User: The target is 2-hydroxychromene-2-carboxylate isomerase from Alphaproteobacteria.

Target sequence: MNPIEFWFDFSSGYAFFAAQEIDALSSRVGRAVLWRPYMLGTAYKVTGARGLSSTPLKRDYARRDWARIAEPRGLSFHLPPEHPRVALAATRAFYWIETQNPDAASGFAKRIFEGYFSEGLDTSSPEAVAAFALEFGCKPEDLLAGIMDPVIKARTTELAEDAVARGVFGSPFFLVDGEPFWGWDRMGMMEDWIGAAGCQPLFSSARLSRTMRRGWPS

Starting binder: GPTPKQRKKIEILKEVAEALKEIHKEFVEDAKEQGVDPEEIEVIEANFTHSRKQTLLEIYKIL

A model of the two together, with the target as the first chain:
Amino acid sequence: MNPIEFWFDFSSGYAFFAAQEIDALSSRVGRAVLWRPYMLGTAYKVTGARGLSSTPLKRDYARRDWARIAEPRGLSFHLPPEHPRVALAATRAFYWIETQNPDAASGFAKRIFEGYFSEGLDTSSPEAVAAFALEFGCKPEDLLAGIMDPVIKARTTELAEDAVARGVFGSPFFLVDGEPFWGWDRMGMMEDWIGAAGCQPLFSSARLSRTMRRGWPS
Amino acid sequence: GPTPKQRKKIEILKEVAEALKEIHKEFVEDAKEQGVDPEEIEVIEANFTHSRKQTLLEIYKIL
């Protein structure tokens, strides 16, 4: 079975919450997760959108919503003073770590989320990100060189552009068997869809009938 | 004047400062290519300037 693709920007508050829950979801549905950080700016060039934190009115709503999600869950959630940071260094670091030890990649992403949303980590700073290297079995100087590596730069850019060409435009954004789900609040719906798709291996009237029975407003 | 040990510290700090400026310049250029608004670019550059100063201060304390 193909993995759930978990596309996200490290600066996304809703992606931070998705990262807390995605492993449990993975275990419940028996599907691996492919962690895919990318720069939301890549999608914004196509959609003309802006981030929630950069959009008047929406920024205040998002900060309130993130707080009320975090508080009941006991999550430490504190926006750094200059949120949103452009998380290019952290994104490149993830892909370099993935080349060195694929099994460490999701743990690295979780560490970056914790650093940014709980500890004030500057995810745009190559030197600040490189400081975590020893936790992941590499030297800080090697991780810094990886962040600056033209091959990693090219891969990071290419992955983001390919994702947008496939319809990825947000964070968190999930793809599973070609079906898109945008948002932390769609993870339950995605889980239900995976369960139904697992019972319906071929395209069928049952899949169409299930959609029509839900009666989603348009 | 500065001692030989102090001159070595100053050399290390200068090399780190120049390396960080080059890295930060590249990331600013990459952010512009990815469509980050000019207002956000100004914030990023100010944050990099602050981050470089803080990094150099922390290194100086260790040296």

Advisor: All structures and effects on binding here are computed predictions, not measurements.

User: What do I23Y and V43Y do in the binder?

Advisor: Together they are predicted to diminish binding. I23, in helix 1, rests against the target's M148, while V43, in helix 2, only grazes its E82. The variant cannot be placed reliably. Tyrosine may be too bulky, though at which site is unclear.

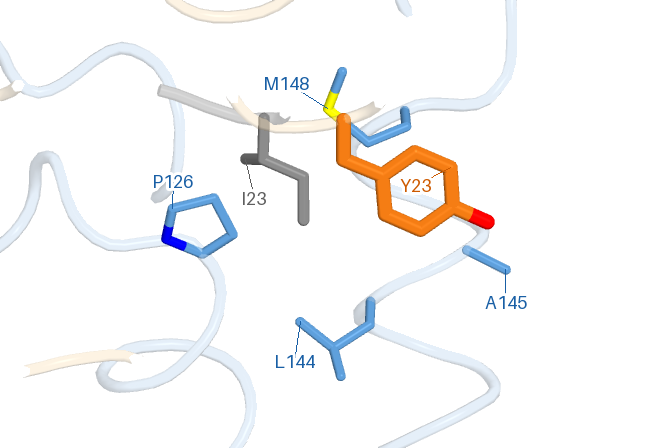
I23Y near the target's P126, L144 and M148, with the old side chain gray, the new one orange and target residues blue. These views use one predicted model apiece and draw its polar contacts as dashes; some don't hold up in repeat predictions, and the text doesn't count them.

User: What about F27E with T55A?

Advisor: This pair is predicted to be deleterious, and its binding mode is uncertain. F27, in helix 1, lies against the target's L88, A89, R92, P126, I147 and M148, a mostly nonpolar patch that probably suits a charge poorly. T55, in helix 2, has no lasting contact.

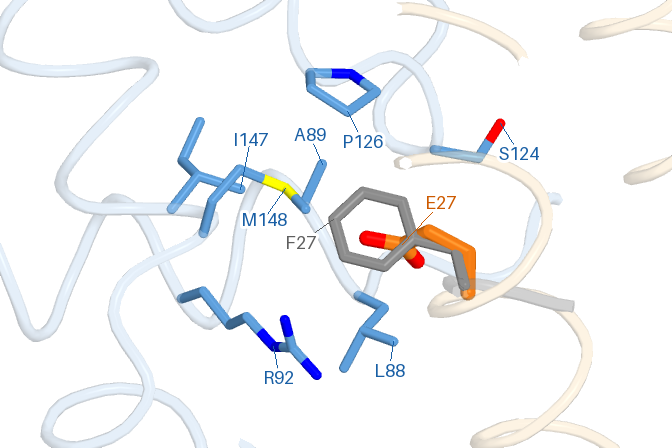
F27E overlaid on the earlier pose, near the target's L88, P126 and M148.

User: And F27A alone?

Advisor: It is predicted to diminish binding, with no dependable placement. Alanine adds no charge, so simply losing the ring's nonpolar surface appears costly.

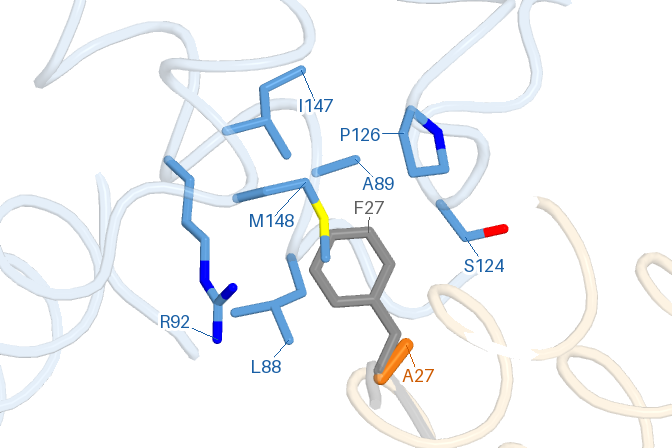
F27A overlaid on the earlier pose, near the target's A89, P126 and M148.

User: How does F27S fare?

Advisor: Serine is also predicted to be deleterious, again without a trustworthy pose. Being small and polar, it probably cannot cover the patch as phenylalanine does.

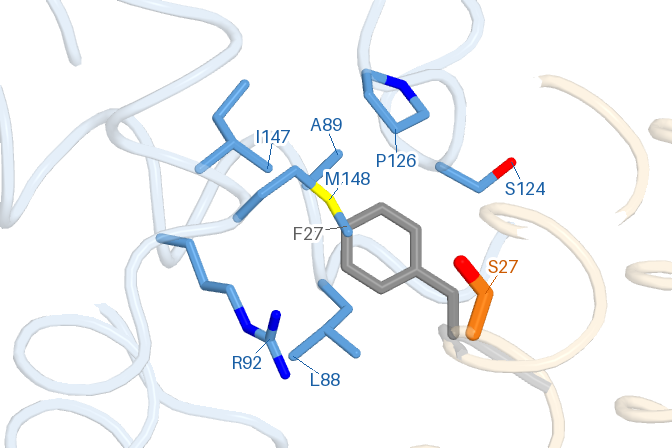
F27S overlaid on the earlier pose, near the target's L88, P126 and I147.

User: What happens with D30N?

Advisor: The mutation is predicted to diminish binding. D30, in helix 1, forms salt bridges with the target's R92 and K153. Asparagine is similar in size but uncharged, and its placement is uncertain, which suggests the charge matters. The starting design remains the baseline.

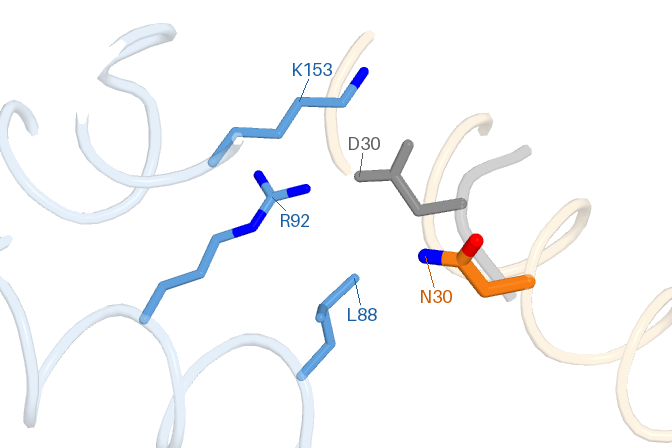
D30N beside the target's R92 and K153.

User: Next, Q34M with I59L?

Advisor: This step is predicted to boost binding and becomes the baseline. Q34, in helix 1, only brushes the target's M39, G41, T42, K45 and L88, whereas M34 settles against M39, plausibly a better nonpolar match. Position 59, in helix 2, has no persistent contact before or after, but the two effects cannot be separated.

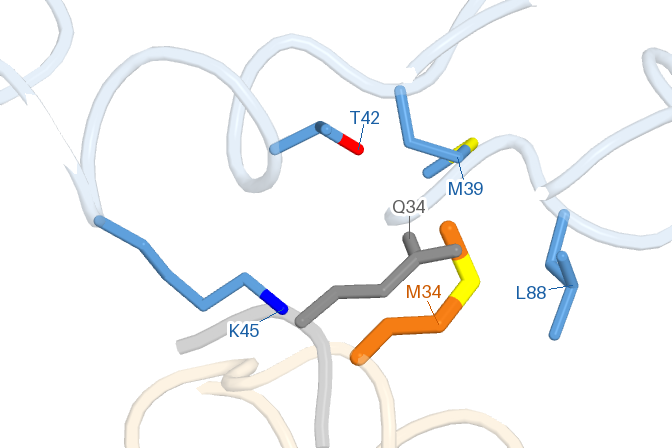
Q34M among the target's M39, T42, K45 and L88.

User: What about M34V and S51H?

Advisor: They are predicted to be deleterious together. V34 still touches the target's M39 and adds a backbone hydrogen bond with its T42. In helix 2, S51's hydrogen bond to the target's E127 gives way to one from H51 to D122. Elsewhere, the binder's L20 and E33 gain contacts and V43 loses one. These exchanges do not clearly explain the result.

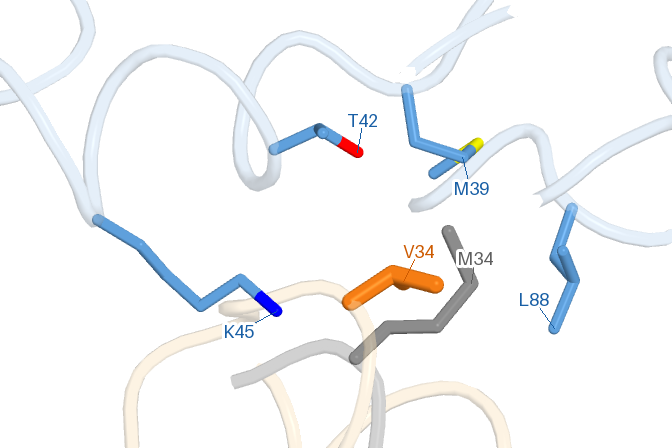
M34V near the target's M39, T42 and K45.

User: And F48L?

Advisor: Leucine here is predicted to diminish binding. F48, in helix 2, covers the target's S124 and P126, while L48 meets S125 instead. The binder's S51 gains a hydrogen bond to S125, and its F27 loses the target's I147. An aromatic face may simply fit the proline better.

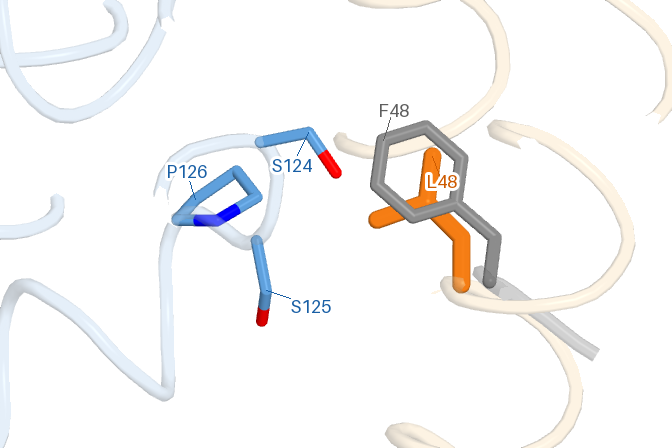
F48L beside the target's S124, S125 and P126.

User: What does A31L do?

Advisor: It is predicted to be beneficial and joins the baseline. A31, in helix 1, hardly reaches the target's L88, but leucine nestles against it, probably burying more nonpolar surface. The binder's M34 also gains a backbone hydrogen bond to K45, although F27 loses R92 and I147, and F48 loses S124.

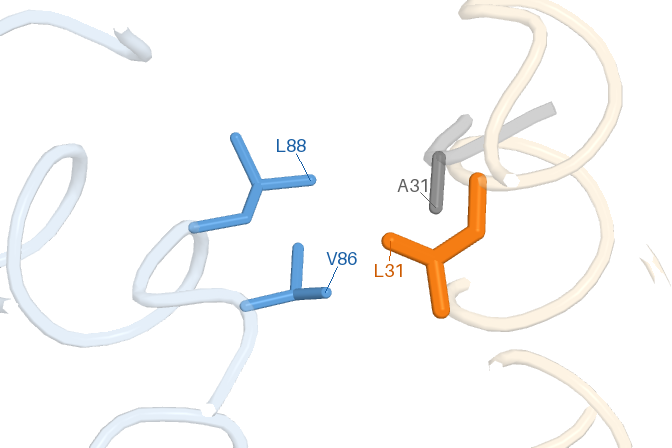
A31L beside the target's V86 and L88.

User: How about T55A on its own?

Advisor: Alone, it is predicted to boost binding, so it is carried forward. T55 only skims the target's E127, whereas A55 sits against it, and the binder's R52 gains a backbone hydrogen bond to that glutamate. A smaller, helix-favoring residue may let helix 2 approach more closely. The earlier loss with F27E therefore probably came from position 27.

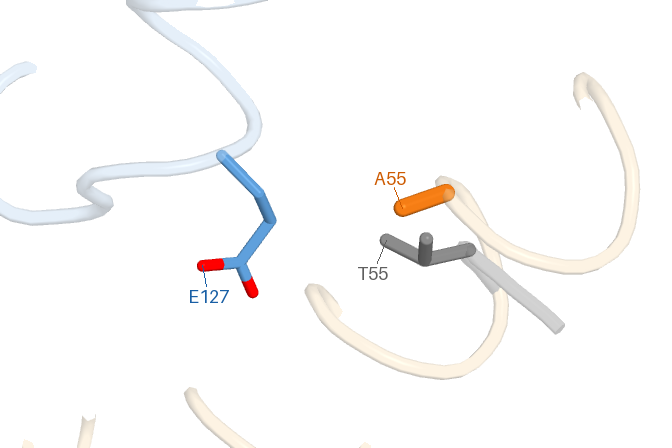
T55A beside the target's E127.

User: What happens with I23A?

Advisor: It is predicted to diminish binding sharply. In this baseline, I23 spans the target's P126, L144 and M148, and alanine retains only M148. The binder's E26 also loses its contact with M148 and its salt bridge to K153, so I23 seems to help seat this stretch of helix.

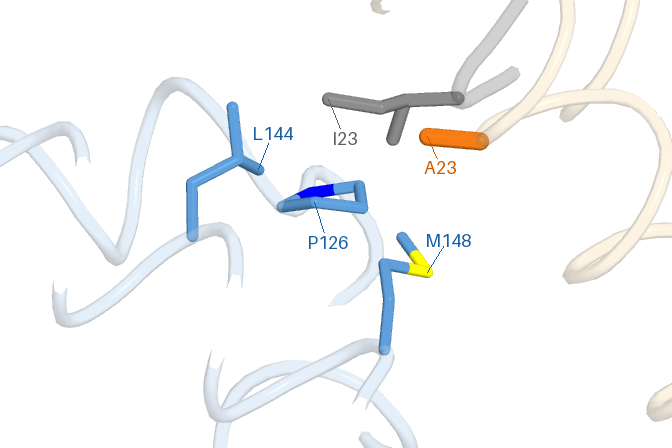
I23A near the target's P126, L144 and M148.

User: And I23V with F27W?

Advisor: The combination is predicted to be deleterious. V23 keeps the target's L144 and M148 but loses P126. W27 adds R92 and I147 and hydrogen-bonds to the backbone of S124. The binder's E33 and N47 gain polar contacts, but its E26 loses K153, L31 loses L88 and V43 loses E82. The larger ring may displace its neighbors, though valine could also be responsible.

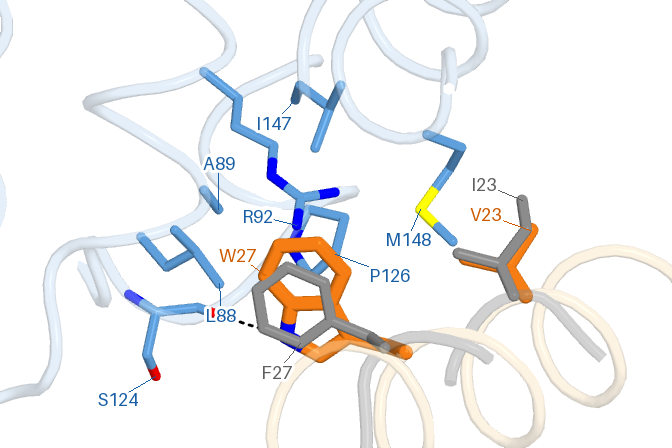
F27W and I23V, with the target's L88, S124, P126 and M148.

User: What about I23V with F48L?

Advisor: These mutations are predicted to diminish binding. This time V23 loses the target's L144, and L48 again trades P126 for S125. The binder's I44 and A55 lose S124 and E127, respectively. F48L was already unfavorable alone, so valine's share remains unknown.

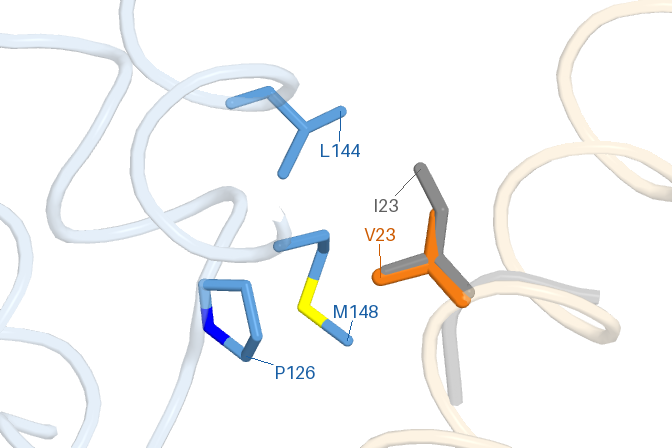
I23V near the target's P126, L144 and M148.

User: How does F27V fare?

Advisor: It is predicted to be roughly neutral, and the baseline keeps F27. Valine holds the target's P126 and M148 but gives up L88, A89 and S124. The binder's D30, V36 and I44 also lose contacts, while F48 gains S124 and S125, perhaps compensating. A ring thus seems dispensable in this baseline, though alanine, serine and glutamate were tried only in the starting design.

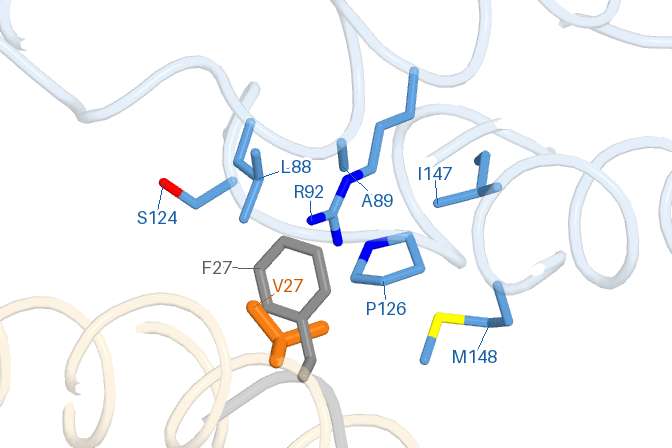
F27V near the target's L88, P126 and M148.

User: What about I23A with E26S?

Advisor: The pair is predicted to be strongly deleterious. A23 again keeps only the target's M148. E26, in helix 1, touches M148 and pairs with K153, while serine holds neither. The binder's L20 and H24 lose E127 and V43 loses E82, though S51 moves against E127. Since I23A alone gives a large predicted loss, the cost of E26S is unclear.

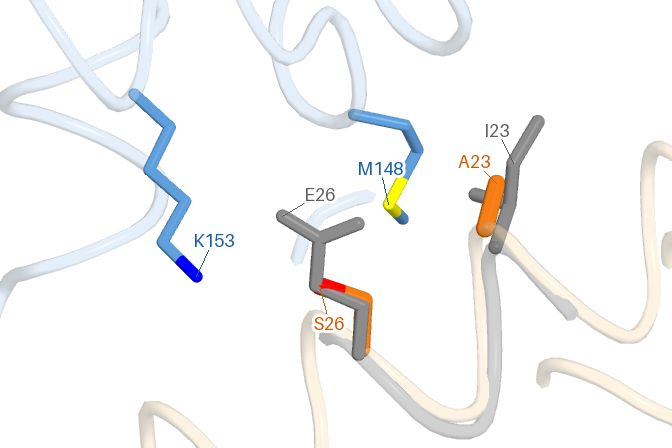
I23A and E26S near the target's M148 and K153, with the old binder overlaid on the new pose.

User: And D30H?

Advisor: Histidine is predicted to diminish binding greatly, leaving no reliable pose. D30 lies against the target's R92 and K153 and forms salt bridges with both. Like asparagine, histidine lacks the negative charge that these basic residues appear to need.

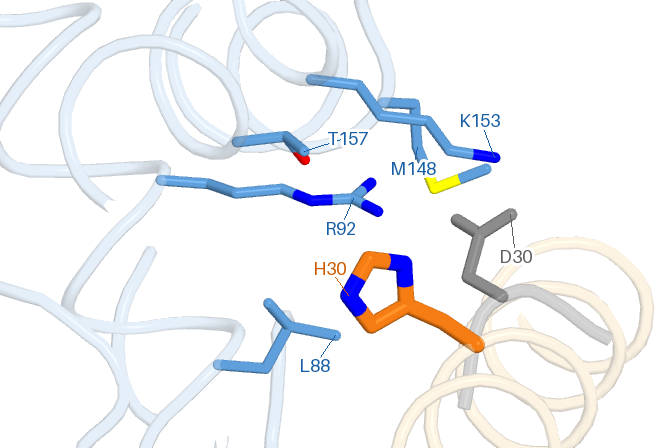
D30H beside the target's R92 and K153.

User: Which design comes out best, and what does this target want?

Advisor: The best carries A31L, Q34M, T55A and I59L. It is predicted to bind far better than the start, with a confidently modelled interface.

Final binder: GPTPKQRKKIEILKEVAEALKEIHKEFVEDLKEMGVDPEEIEVIEANFTHSRKQALLELYKIL

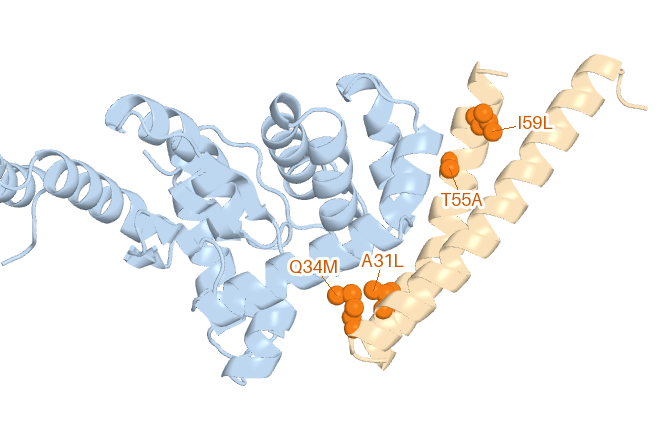
The final complex, with the target pale blue, the binder pale orange and the side chains that differ from the start as orange spheres.

The predictions favor a nonpolar face on helix 1: I23 against the target's P126, L144 and M148, phenylalanine or valine at 27 against P126 and M148, and L31 against L88. M34 reaches the target's M39, though its benefit is not separated from I59L. Beside this face, they favor a negative charge at 30 for the target's R92 and K153, with the binder's E26 also pairing with K153.

On helix 2, they favor phenylalanine over leucine at 48, against the target's P126, and alanine over threonine at 55, where the binder's S51 and R52 hydrogen-bond to the target's nearby E127. The changes to avoid, by these predictions, are alanine at 23, very small or polar residues at 27, and loss of the charge at 30.